The target is a bacterial DUF190 domain-containing protein.

Target sequence: MQRYLGIRKELKIYISNEDTVDGKPLFEALLTLAKEKGIAGATVLKAVAGMGAHSEIHSFNVWVLKQKVPLIITMIDTEENIKVFLDAAGDMIEEGLVTISDTEVLHYHHPKFGKA

Starting minibinder sequence: SSDELMEMAFERAAAEHAKFGPGRILNAFVFVKSEKQMKRAEEIMRELVKKYNIEARLTIVYEGKDYVYDISPDN

Predicted starting complex, target first:
């Protein structure tokens, strides 16, 4: 099995936990779409504290229900697969930030890609 | 607020991108619902490209249209 997979694209989607599409949580819809489109993996990160461009520190109380907190959905895949996902996502994101960057994958073990 | 989330997202994206060093462009798409948010997004990114000495292509998506800004520390 090859331990080095090379350059991939990392997609990051910055939205709120309160964002919705068709009445459903947006982050759940994006994860479902990623699975449907065969994205190798997607992770939702929940912020517990953060600092913006104006250097004010914000903390989010993870025990408070209905609190608006930042979510980051991260995916690493080939450029082609990321483009397929983004095309399918269409207008689902009404507010947010999406970034695409290069990442070097040195070691990856996943059932779809780790076959010997 | 949406403005606070946008500021934190931009800061993280710029700071992480700066780790790649020179020769790479931060490719960011920001989705906004108002002209006020659109202006704010451009202001924040211009501050961050100077702060982190990076290059960015900011695409602001507003009302189904793309507004593309190539931003560098010098402009």
């Amino acid at each position: 099995m090859q331990r080095y997979l090379g350059i991939r694209k990392e997609l990051k989607i910055y939205i709120s936990n309160e964002d919705t599409v068709d009445g459903k949580p947006l982050f759940e819809a994006l994860l479902t779409l990623a699975k449907e489109k065969g994205i190798a993996g997607a992770t939702v990160l929940k912020a517990v504290a953060g600092m913006g461009a104006h250097s004010e520190i914000h903390s989010f109380n993870v025990w408070v229900l209905k609190q608006k907190v930042p979510l980051i959905i991260t995916m690493i895949d080939t450029e082609e697969n990321i483009k397929v996902f983004l095309d399918a996502a269409g207008d689902m994101i009404e507010e947010g930030l999406v970034t695409i960057s290069d990442t070097e994958v040195l070691h990856y073990h996943h059932p779809k890609f780790g076959k010997a | 607020s949406s403005d606070e989330l946008m500021e934190m997202a931009f800061e993280r994206a710029a700071a992480e991108h700066a780790k790649f060093g020179p020769g790479r462009i931060l490719n960011a798409f920001v989705f906004v619902k108002s002209e006020k948010q659109m202006k704010r997004a451009e202001e924040i990114m211009r501050e961050l490209v100077k702060k982190y000495n990076i290059e960015a292509r900011l695409t602001i998506v507003y009302e189904g249209k793309d507004y593309v800004y190539d931003i560098s520390p010098d402009n």

All structures and outcomes here are computed predictions, and none has been tested by experiment.

## Mutant 1: Ala13

Problem: Binder Ala13, in the first helix, lightly brushes target Tyr14, Leu97 and Thr99. What follows from changing alanine 13 to serine?

Solution: The edit is expected to hurt badly, and no reliable bound arrangement emerges. A hydroxyl may be costly in this largely nonpolar spot, where it could lose water without gaining a partner.

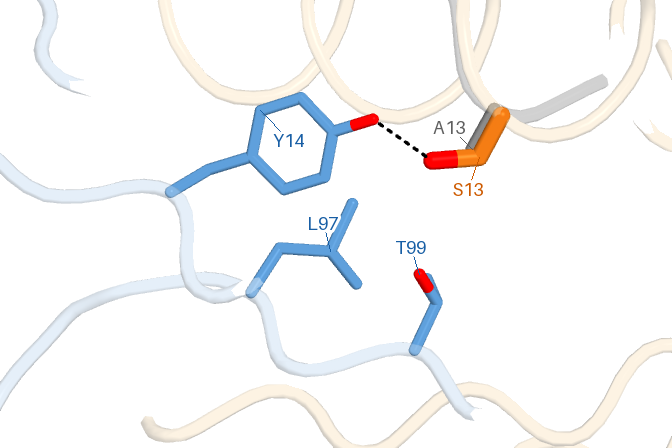
Alanine 13 to serine near target Tyr14, Leu97 and Thr99, with the old side chain gray, the new one orange and target residues blue. Here and below, any dashes link polar atoms that lie close in one sampled model; the text follows the consensus of the predictions, so the two can differ.

## Mutant 2: Asn27 and Ala28

Problem: On the binder's first strand, Asn27 shares a backbone hydrogen bond with target Ile100, while Ala28 grazes target Leu97, Val98 and Thr99. What if we change asparagine 27 to glutamate and alanine 28 to proline?

Solution: This mutant is a far poorer predicted binder than the current lead and cannot be placed confidently. Proline lacks a backbone NH and could distort the pairing strand, but the two edits are not separated here.

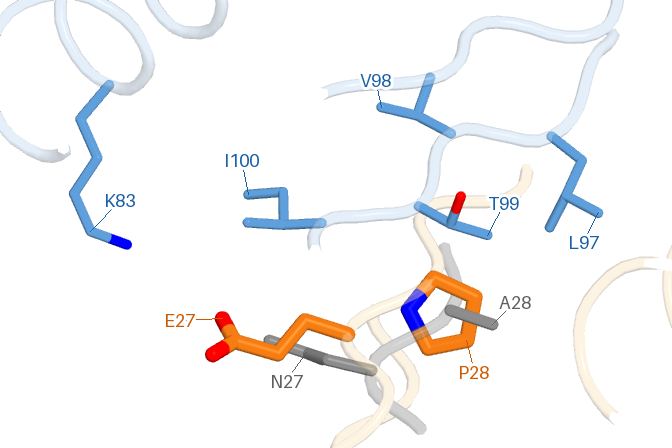
Asparagine 27 to glutamate and alanine 28 to proline, with target Leu97, Val98, Thr99 and Ile100.

## Mutant 3: Arg40

Problem: Arg40, in the binder's second helix, hydrogen bonds to target His54. How does arginine 40 to serine fare?

Solution: It underperforms in silico, leaving its contacts uncertain. Serine is probably too short to reach the histidine.

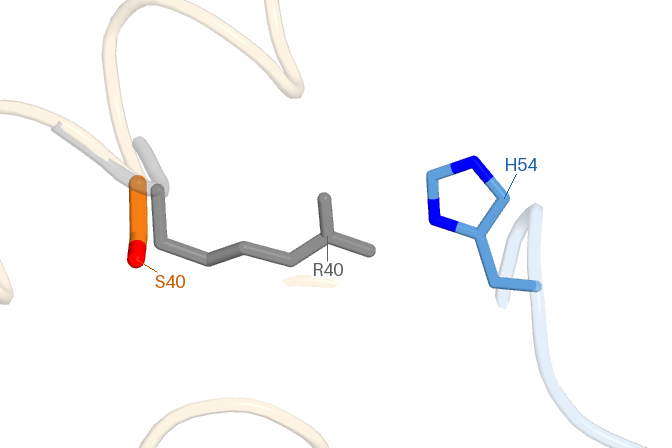
Arginine 40 to serine, with target His54.

## Mutant 4: Phe31

Problem: Phe31, on the binder's strand, rests against target Ile93, Glu95 and Val98, and its backbone bonds to that of target Gly96. What does phenylalanine 31 to asparagine do?

Solution: Predicted binding is much poorer, with no dependable placement. A small polar amide probably cannot replace the ring's broad nonpolar surface.

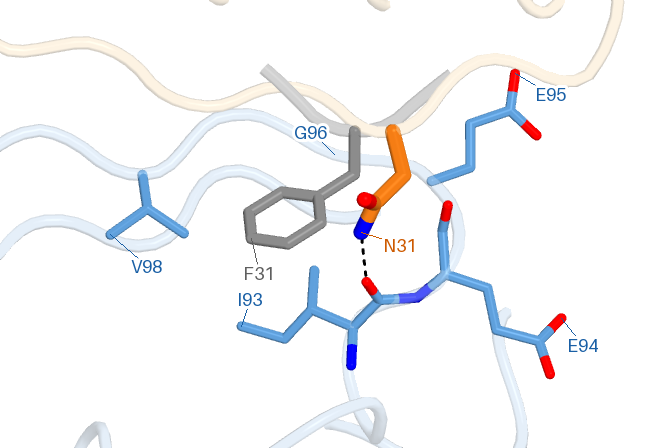
Phenylalanine 31 to asparagine, with target Ile93, Glu95, Gly96 and Val98.

## Mutant 5: Glu16 and Phe31

Problem: Binder Glu16, in the first helix, forms a salt bridge with target Lys12, and binder Phe31 covers target Ile93, Glu95 and Val98. What comes of glutamate 16 to tyrosine with phenylalanine 31 to histidine?

Solution: The pair is expected to hurt greatly, and the bound geometry is unresolved. Tyrosine removes a complementary charge and histidine offers a smaller, more polar ring, so either or both could be responsible.

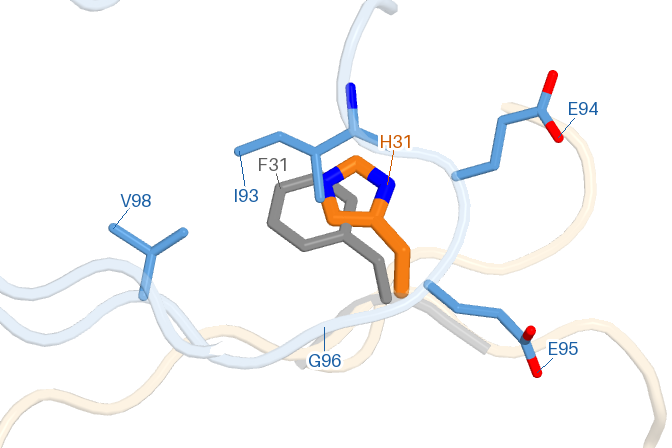
Phenylalanine 31 to histidine, overlaid on the earlier design's pose, with target Ile93, Glu95 and Val98.

## Mutant 6: Gln37

Problem: From the binder's second helix, Gln37 hydrogen bonds to target Glu95. How does glutamine 37 to glutamate compare?

Solution: The mutant is a poorer predicted binder, without a trustworthy pose. Glutamate has a similar shape, but it likely replaces a hydrogen bond donor with a charge that repels Glu95.

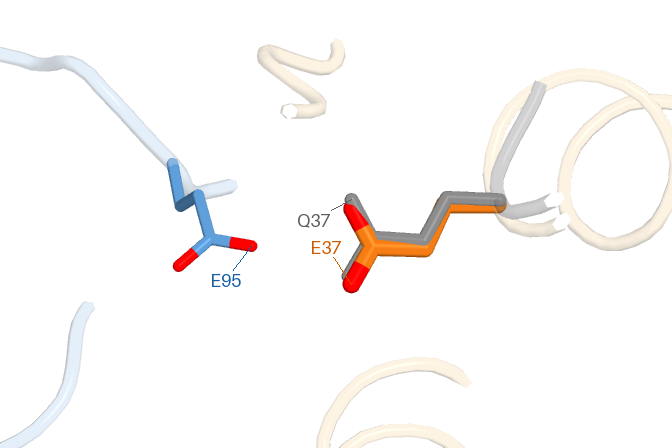
Glutamine 37 to glutamate, with target Glu95.

## Mutant 7: Ala28

Problem: Binder Ala28 only just reaches target Leu97, Val98 and Thr99. What should we expect from alanine 28 to asparagine?

Solution: In silico it underperforms the current lead, and its placement is unclear. There may be little room for a larger, polar group beside the paired strands.

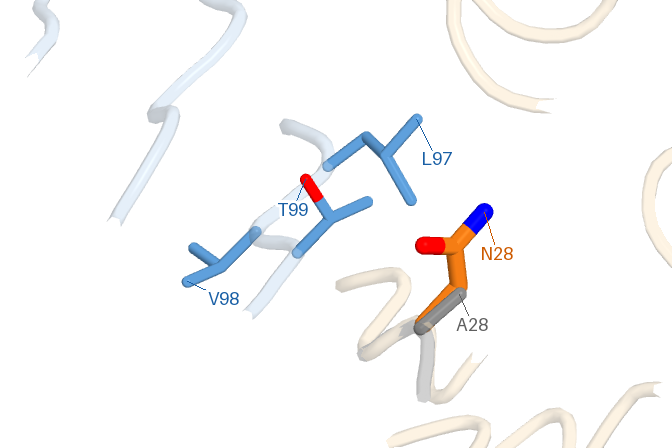
Alanine 28 to asparagine, overlaid on the earlier design's pose, with target Leu97, Val98 and Thr99.

## Mutant 8: Ala9 and Ala28

Problem: Ala9, in the binder's first helix, sits against target Tyr14 and Leu97, and binder Ala28 skims target Leu97 through Thr99. What about alanine 9 to leucine with alanine 28 to isoleucine?

Solution: The result is a far poorer predicted binder with no reliable contacts to inspect. Crowding at position 28 would fit the asparagine result, so this says little about leucine at position 9.

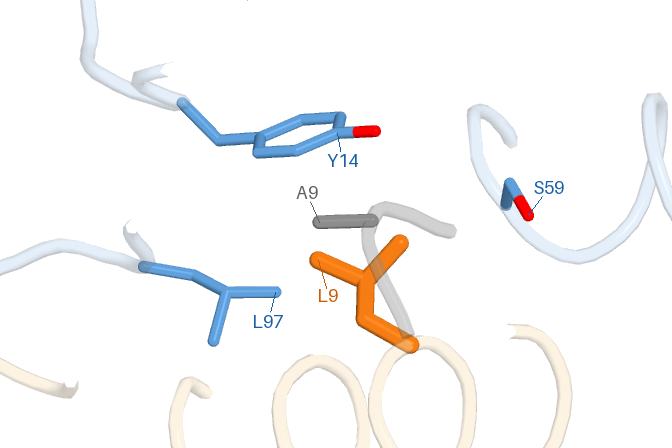
Alanine 9 to leucine, with target Tyr14, Ser59 and Leu97.

## Mutant 9: Arg12 and Phe31

Problem: Arg12, in the binder's first helix, lies against target Tyr14 and Ile72, while binder Phe31 meets target Ile93, Glu95 and Val98. What happens with arginine 12 to glutamate plus phenylalanine 31 to asparagine?

Solution: The mutant underperforms heavily in silico and has no convincing pose. Asparagine 31 alone was already very damaging, so the effect of the charge reversal cannot be read.

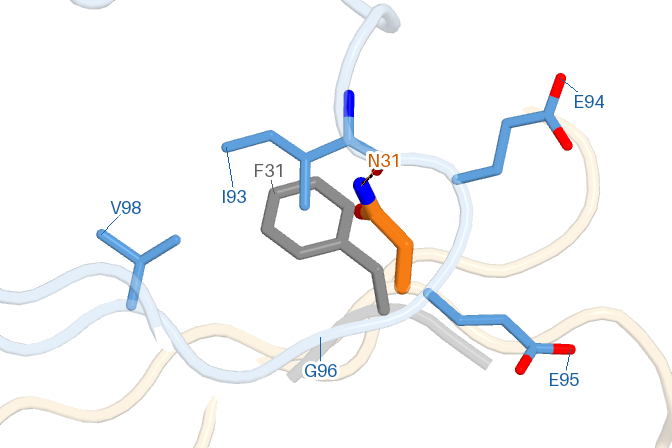
Phenylalanine 31 to asparagine, with target Ile93 through Gly96 and Val98.

## Mutant 10: Val30

Problem: Val30, on the binder's strand, makes glancing contact with target Gly96 and Leu97. What does valine 30 to alanine do?

Solution: It is expected to help, and this mutant replaces the starting design as the current lead. Ala30 grazes the same residues, so the contacts do not explain the gain.

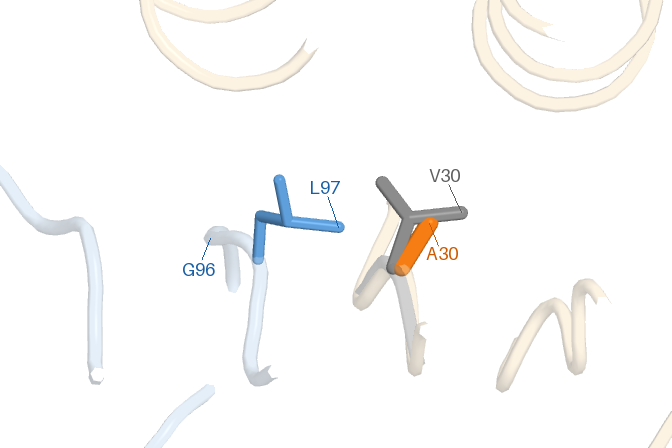
Valine 30 to alanine, with target Gly96 and Leu97.

## Mutant 11: Glu16

Problem: Binder Glu16 pairs its charge with target Lys12. How does glutamate 16 to serine fare?

Solution: It is a much poorer predicted binder, with no settled placement. Short, neutral serine cannot form the salt bridge, which suggests that an acid matters here.

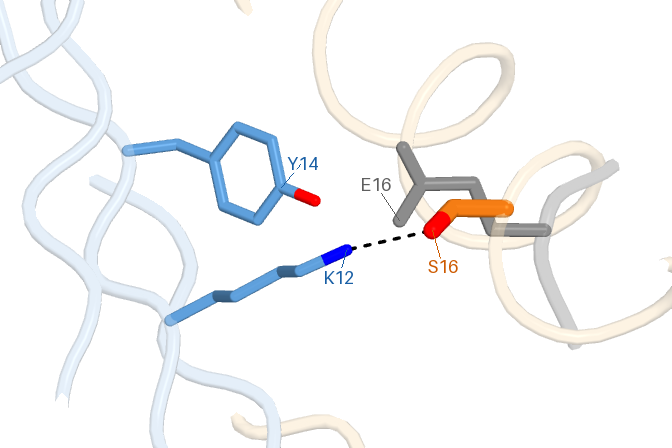
Glutamate 16 to serine, with target Lys12 and Tyr14.

## Mutant 12: Ala9

Problem: The methyl of binder Ala9 meets target Tyr14 and Leu97. What follows from alanine 9 to methionine?

Solution: This mutant outperforms by a wide margin in silico and becomes the current lead, keeping Ala30. Met9 retains both contacts and adds target Ile15 and Pro70, although binder Ser2 loses a hydrogen bond to target Lys68. The long, flexible side chain probably fills nonpolar space that alanine leaves empty.

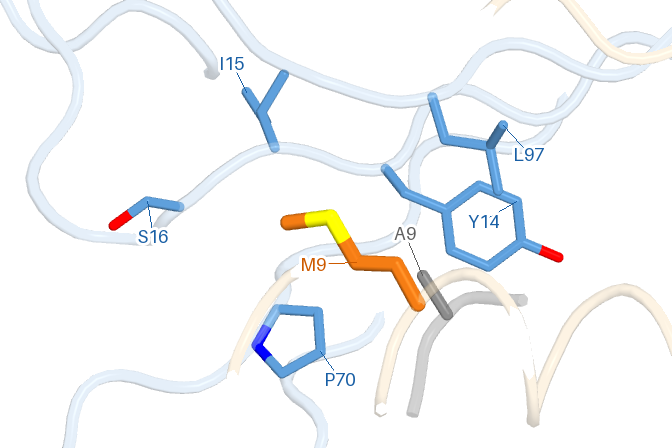
Alanine 9 to methionine, with target Tyr14, Ile15, Pro70 and Leu97.

## Mutant 13: Phe10

Problem: Phe10, in the binder's first helix, leans on target Leu97. What if we change phenylalanine 10 to valine?

Solution: The edit is expected to hurt severely. Val10 still meets Leu97, but the binder shifts. Its Leu5, Met8 and Phe29 gain contacts with target Phe60, His58 and Val98 respectively, while its Arg12 and Ala13 lose their packing against target Tyr14. The large ring may therefore help set the helix's position.

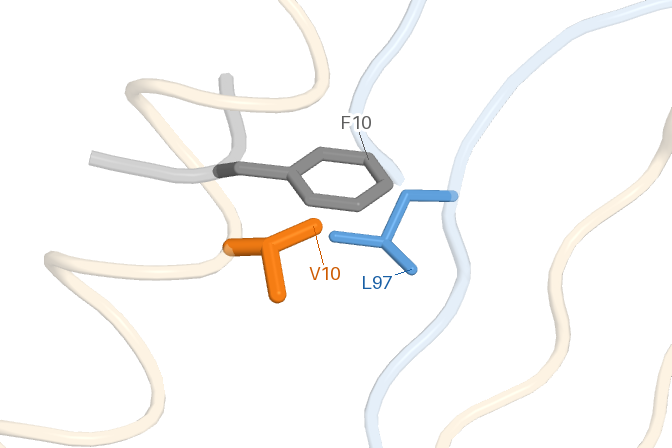
Phenylalanine 10 to valine, with target Leu97.

## Mutant 14: Ser2

Problem: In the current lead, Ser2 at the start of the first helix hydrogen bonds to target Glu95. What does serine 2 to glutamate bring?

Solution: Predicted binding is about unchanged, and the edit is not kept. Glu2 sits near the like charge of Glu95, but a mobile, hydrated helix end may soften the repulsion.

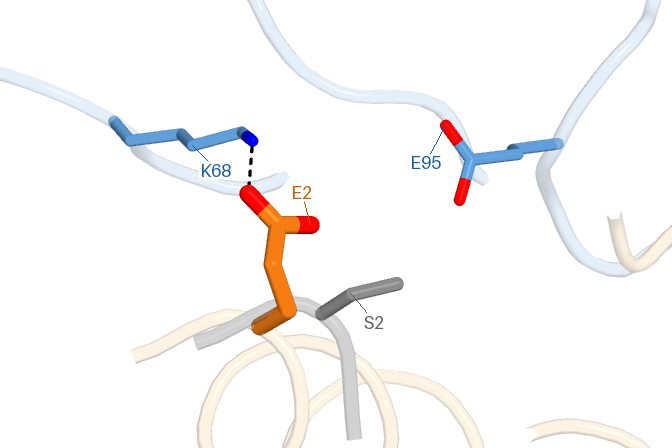
Serine 2 to glutamate, with target Lys68 and Glu95.

## Mutant 15: Ala28

Problem: Binder Ala28 still brushes target Leu97, Val98 and Thr99. How does alanine 28 to glycine compare?

Solution: It roughly ties in silico, so alanine stays. Gly28 keeps the same faint contacts, suggesting that smallness matters more here than the methyl itself.

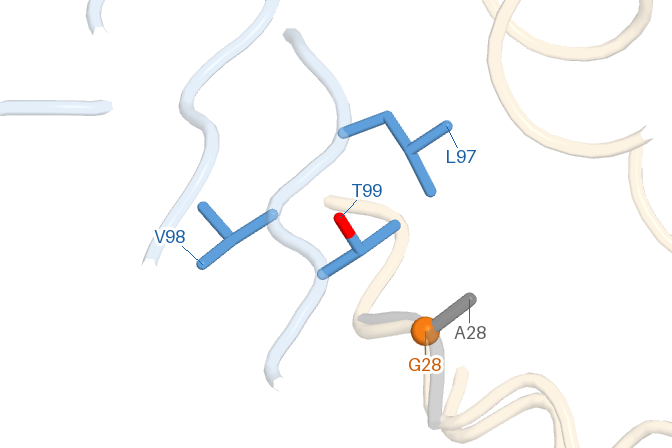
Alanine 28 to glycine, with target Leu97, Val98 and Thr99.

## Mutant 16: Phe31

Problem: Binder Phe31 lies against target Ile93, Glu95, Gly96 and Val98. With Met9 and Ala30 present, what does phenylalanine 31 to asparagine do?

Solution: Again the mutant is a far poorer predicted binder. Asn31 keeps the backbone bond to Gly96, touches Glu95 and hydrogen bonds to the Ile93 backbone. Elsewhere, binder Glu4 gains a hydrogen bond to target His58, and binder Met8 gains contact with target Gly50 and Met51. These apparently cannot repay the lost packing against Ile93 and Val98.

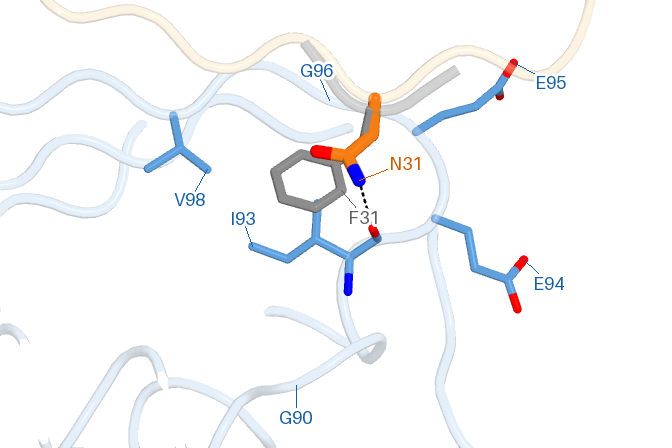
Phenylalanine 31 to asparagine, with target Gly90, Ile93, Glu95, Gly96 and Val98.

## Mutant 17: Glu16 and Phe29

Problem: In the current lead, Glu16 only grazes target Lys12, while Phe29 touches target Ile100 and shares a backbone hydrogen bond with target Val98. What comes of glutamate 16 to aspartate with phenylalanine 29 to tyrosine?

Solution: The pair is expected to make little difference and is not carried forward. Asp16 forms a salt bridge with Lys12, and Tyr29 keeps the backbone bond but loses the Ile100 contact. The edits may offset each other, or both may be neutral.

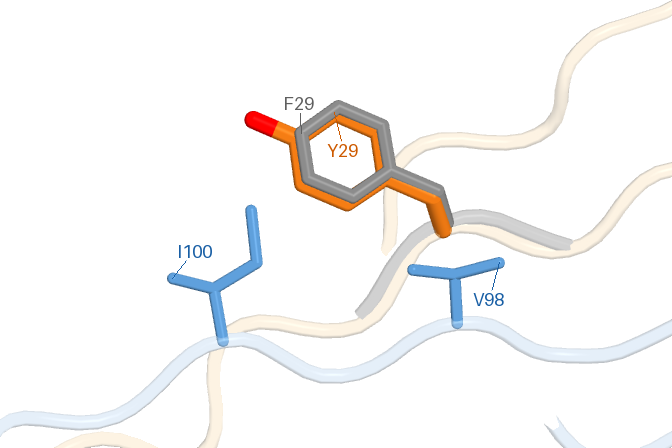
Phenylalanine 29 to tyrosine, with target Val98 and Ile100.

## Mutant 18: Arg12 and Phe20

Problem: Binder Arg12 rests on target Tyr14 and Ile72, while Phe20, farther along the same helix, has no consistent target contact. What about arginine 12 to methionine with phenylalanine 20 to lysine?

Solution: This is a better predicted binder, and both edits join the current lead. Met12 nestles against target Pro70 and Ile72, while Lys20 forms a salt bridge with target Glu10 and a hydrogen bond with target Ser101. The nonpolar fit, the new polar links or both could explain the gain.

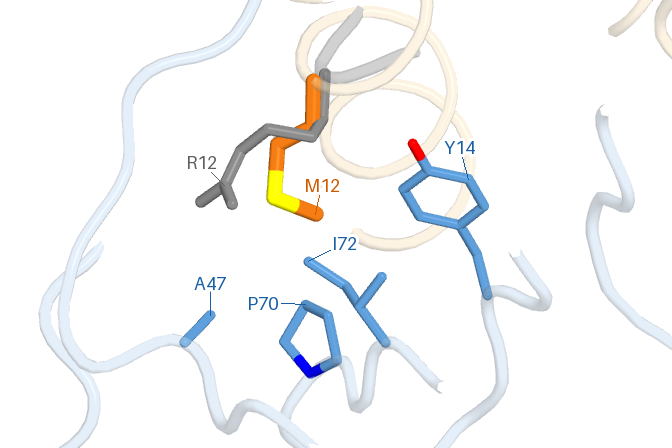
Arginine 12 to methionine, with target Tyr14, Ala47, Pro70 and Ile72.

## What this target wants

The best design overall is mutant 18, a far better predicted binder than the start. It carries alanine 9 to methionine, arginine 12 to methionine, phenylalanine 20 to lysine and valine 30 to alanine.

Final sequence: SSDELMEMMFEMAAAEHAKKGPGRILNAFAFVKSEKQMKRAEEIMRELVKKYNIEARLTIVYEGKDYVYDISPDN

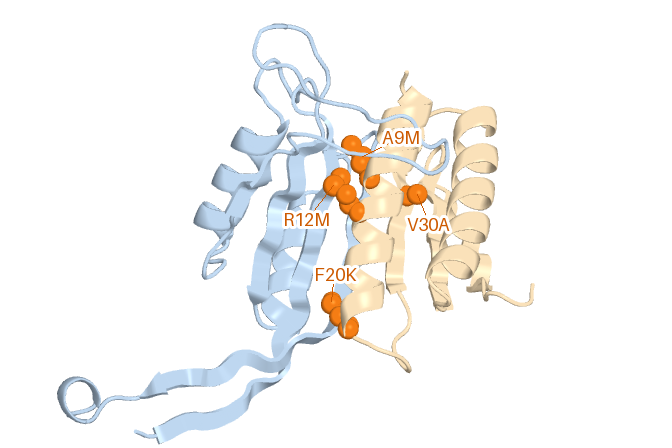
The whole final complex, with the target pale blue, the binder pale orange and side chains that differ from the start as orange spheres.

The predictions favor a binder that pairs a strand with the target and lays a helix alongside. The backbones of binder residues 27, 29 and 31 bond to target Ile100, Val98 and Gly96. On that strand, phenylalanine is preferred at 31, alanine or glycine at 28, and alanine over valine at 30.

On the binder's first helix, the predictions favor a nonpolar face, with Met9 reaching target Tyr14, Ile15 and Pro70, Phe10 on target Leu97, and Ala13 against target Tyr14. Binder Leu5, Met8 and Met12 extend this face around target Pro70, though none is tested alone.

Around that core, they favor complementary polar groups on the binder: an acid at 16 near target Lys12, glutamine at 37 for target Glu95, and lysine at 20 for target Glu10, the last judged only together with Met12. Binder Lys33, never varied, pairs with target Glu94. Arginine is preferred to serine at 40, although its bond to target His54 is not among the final contacts.

The predicted liabilities in the binder are polar replacements at 13 or 31, a small side chain at 10, added bulk at 28, loss of the acid at 16, and a negative charge at 37.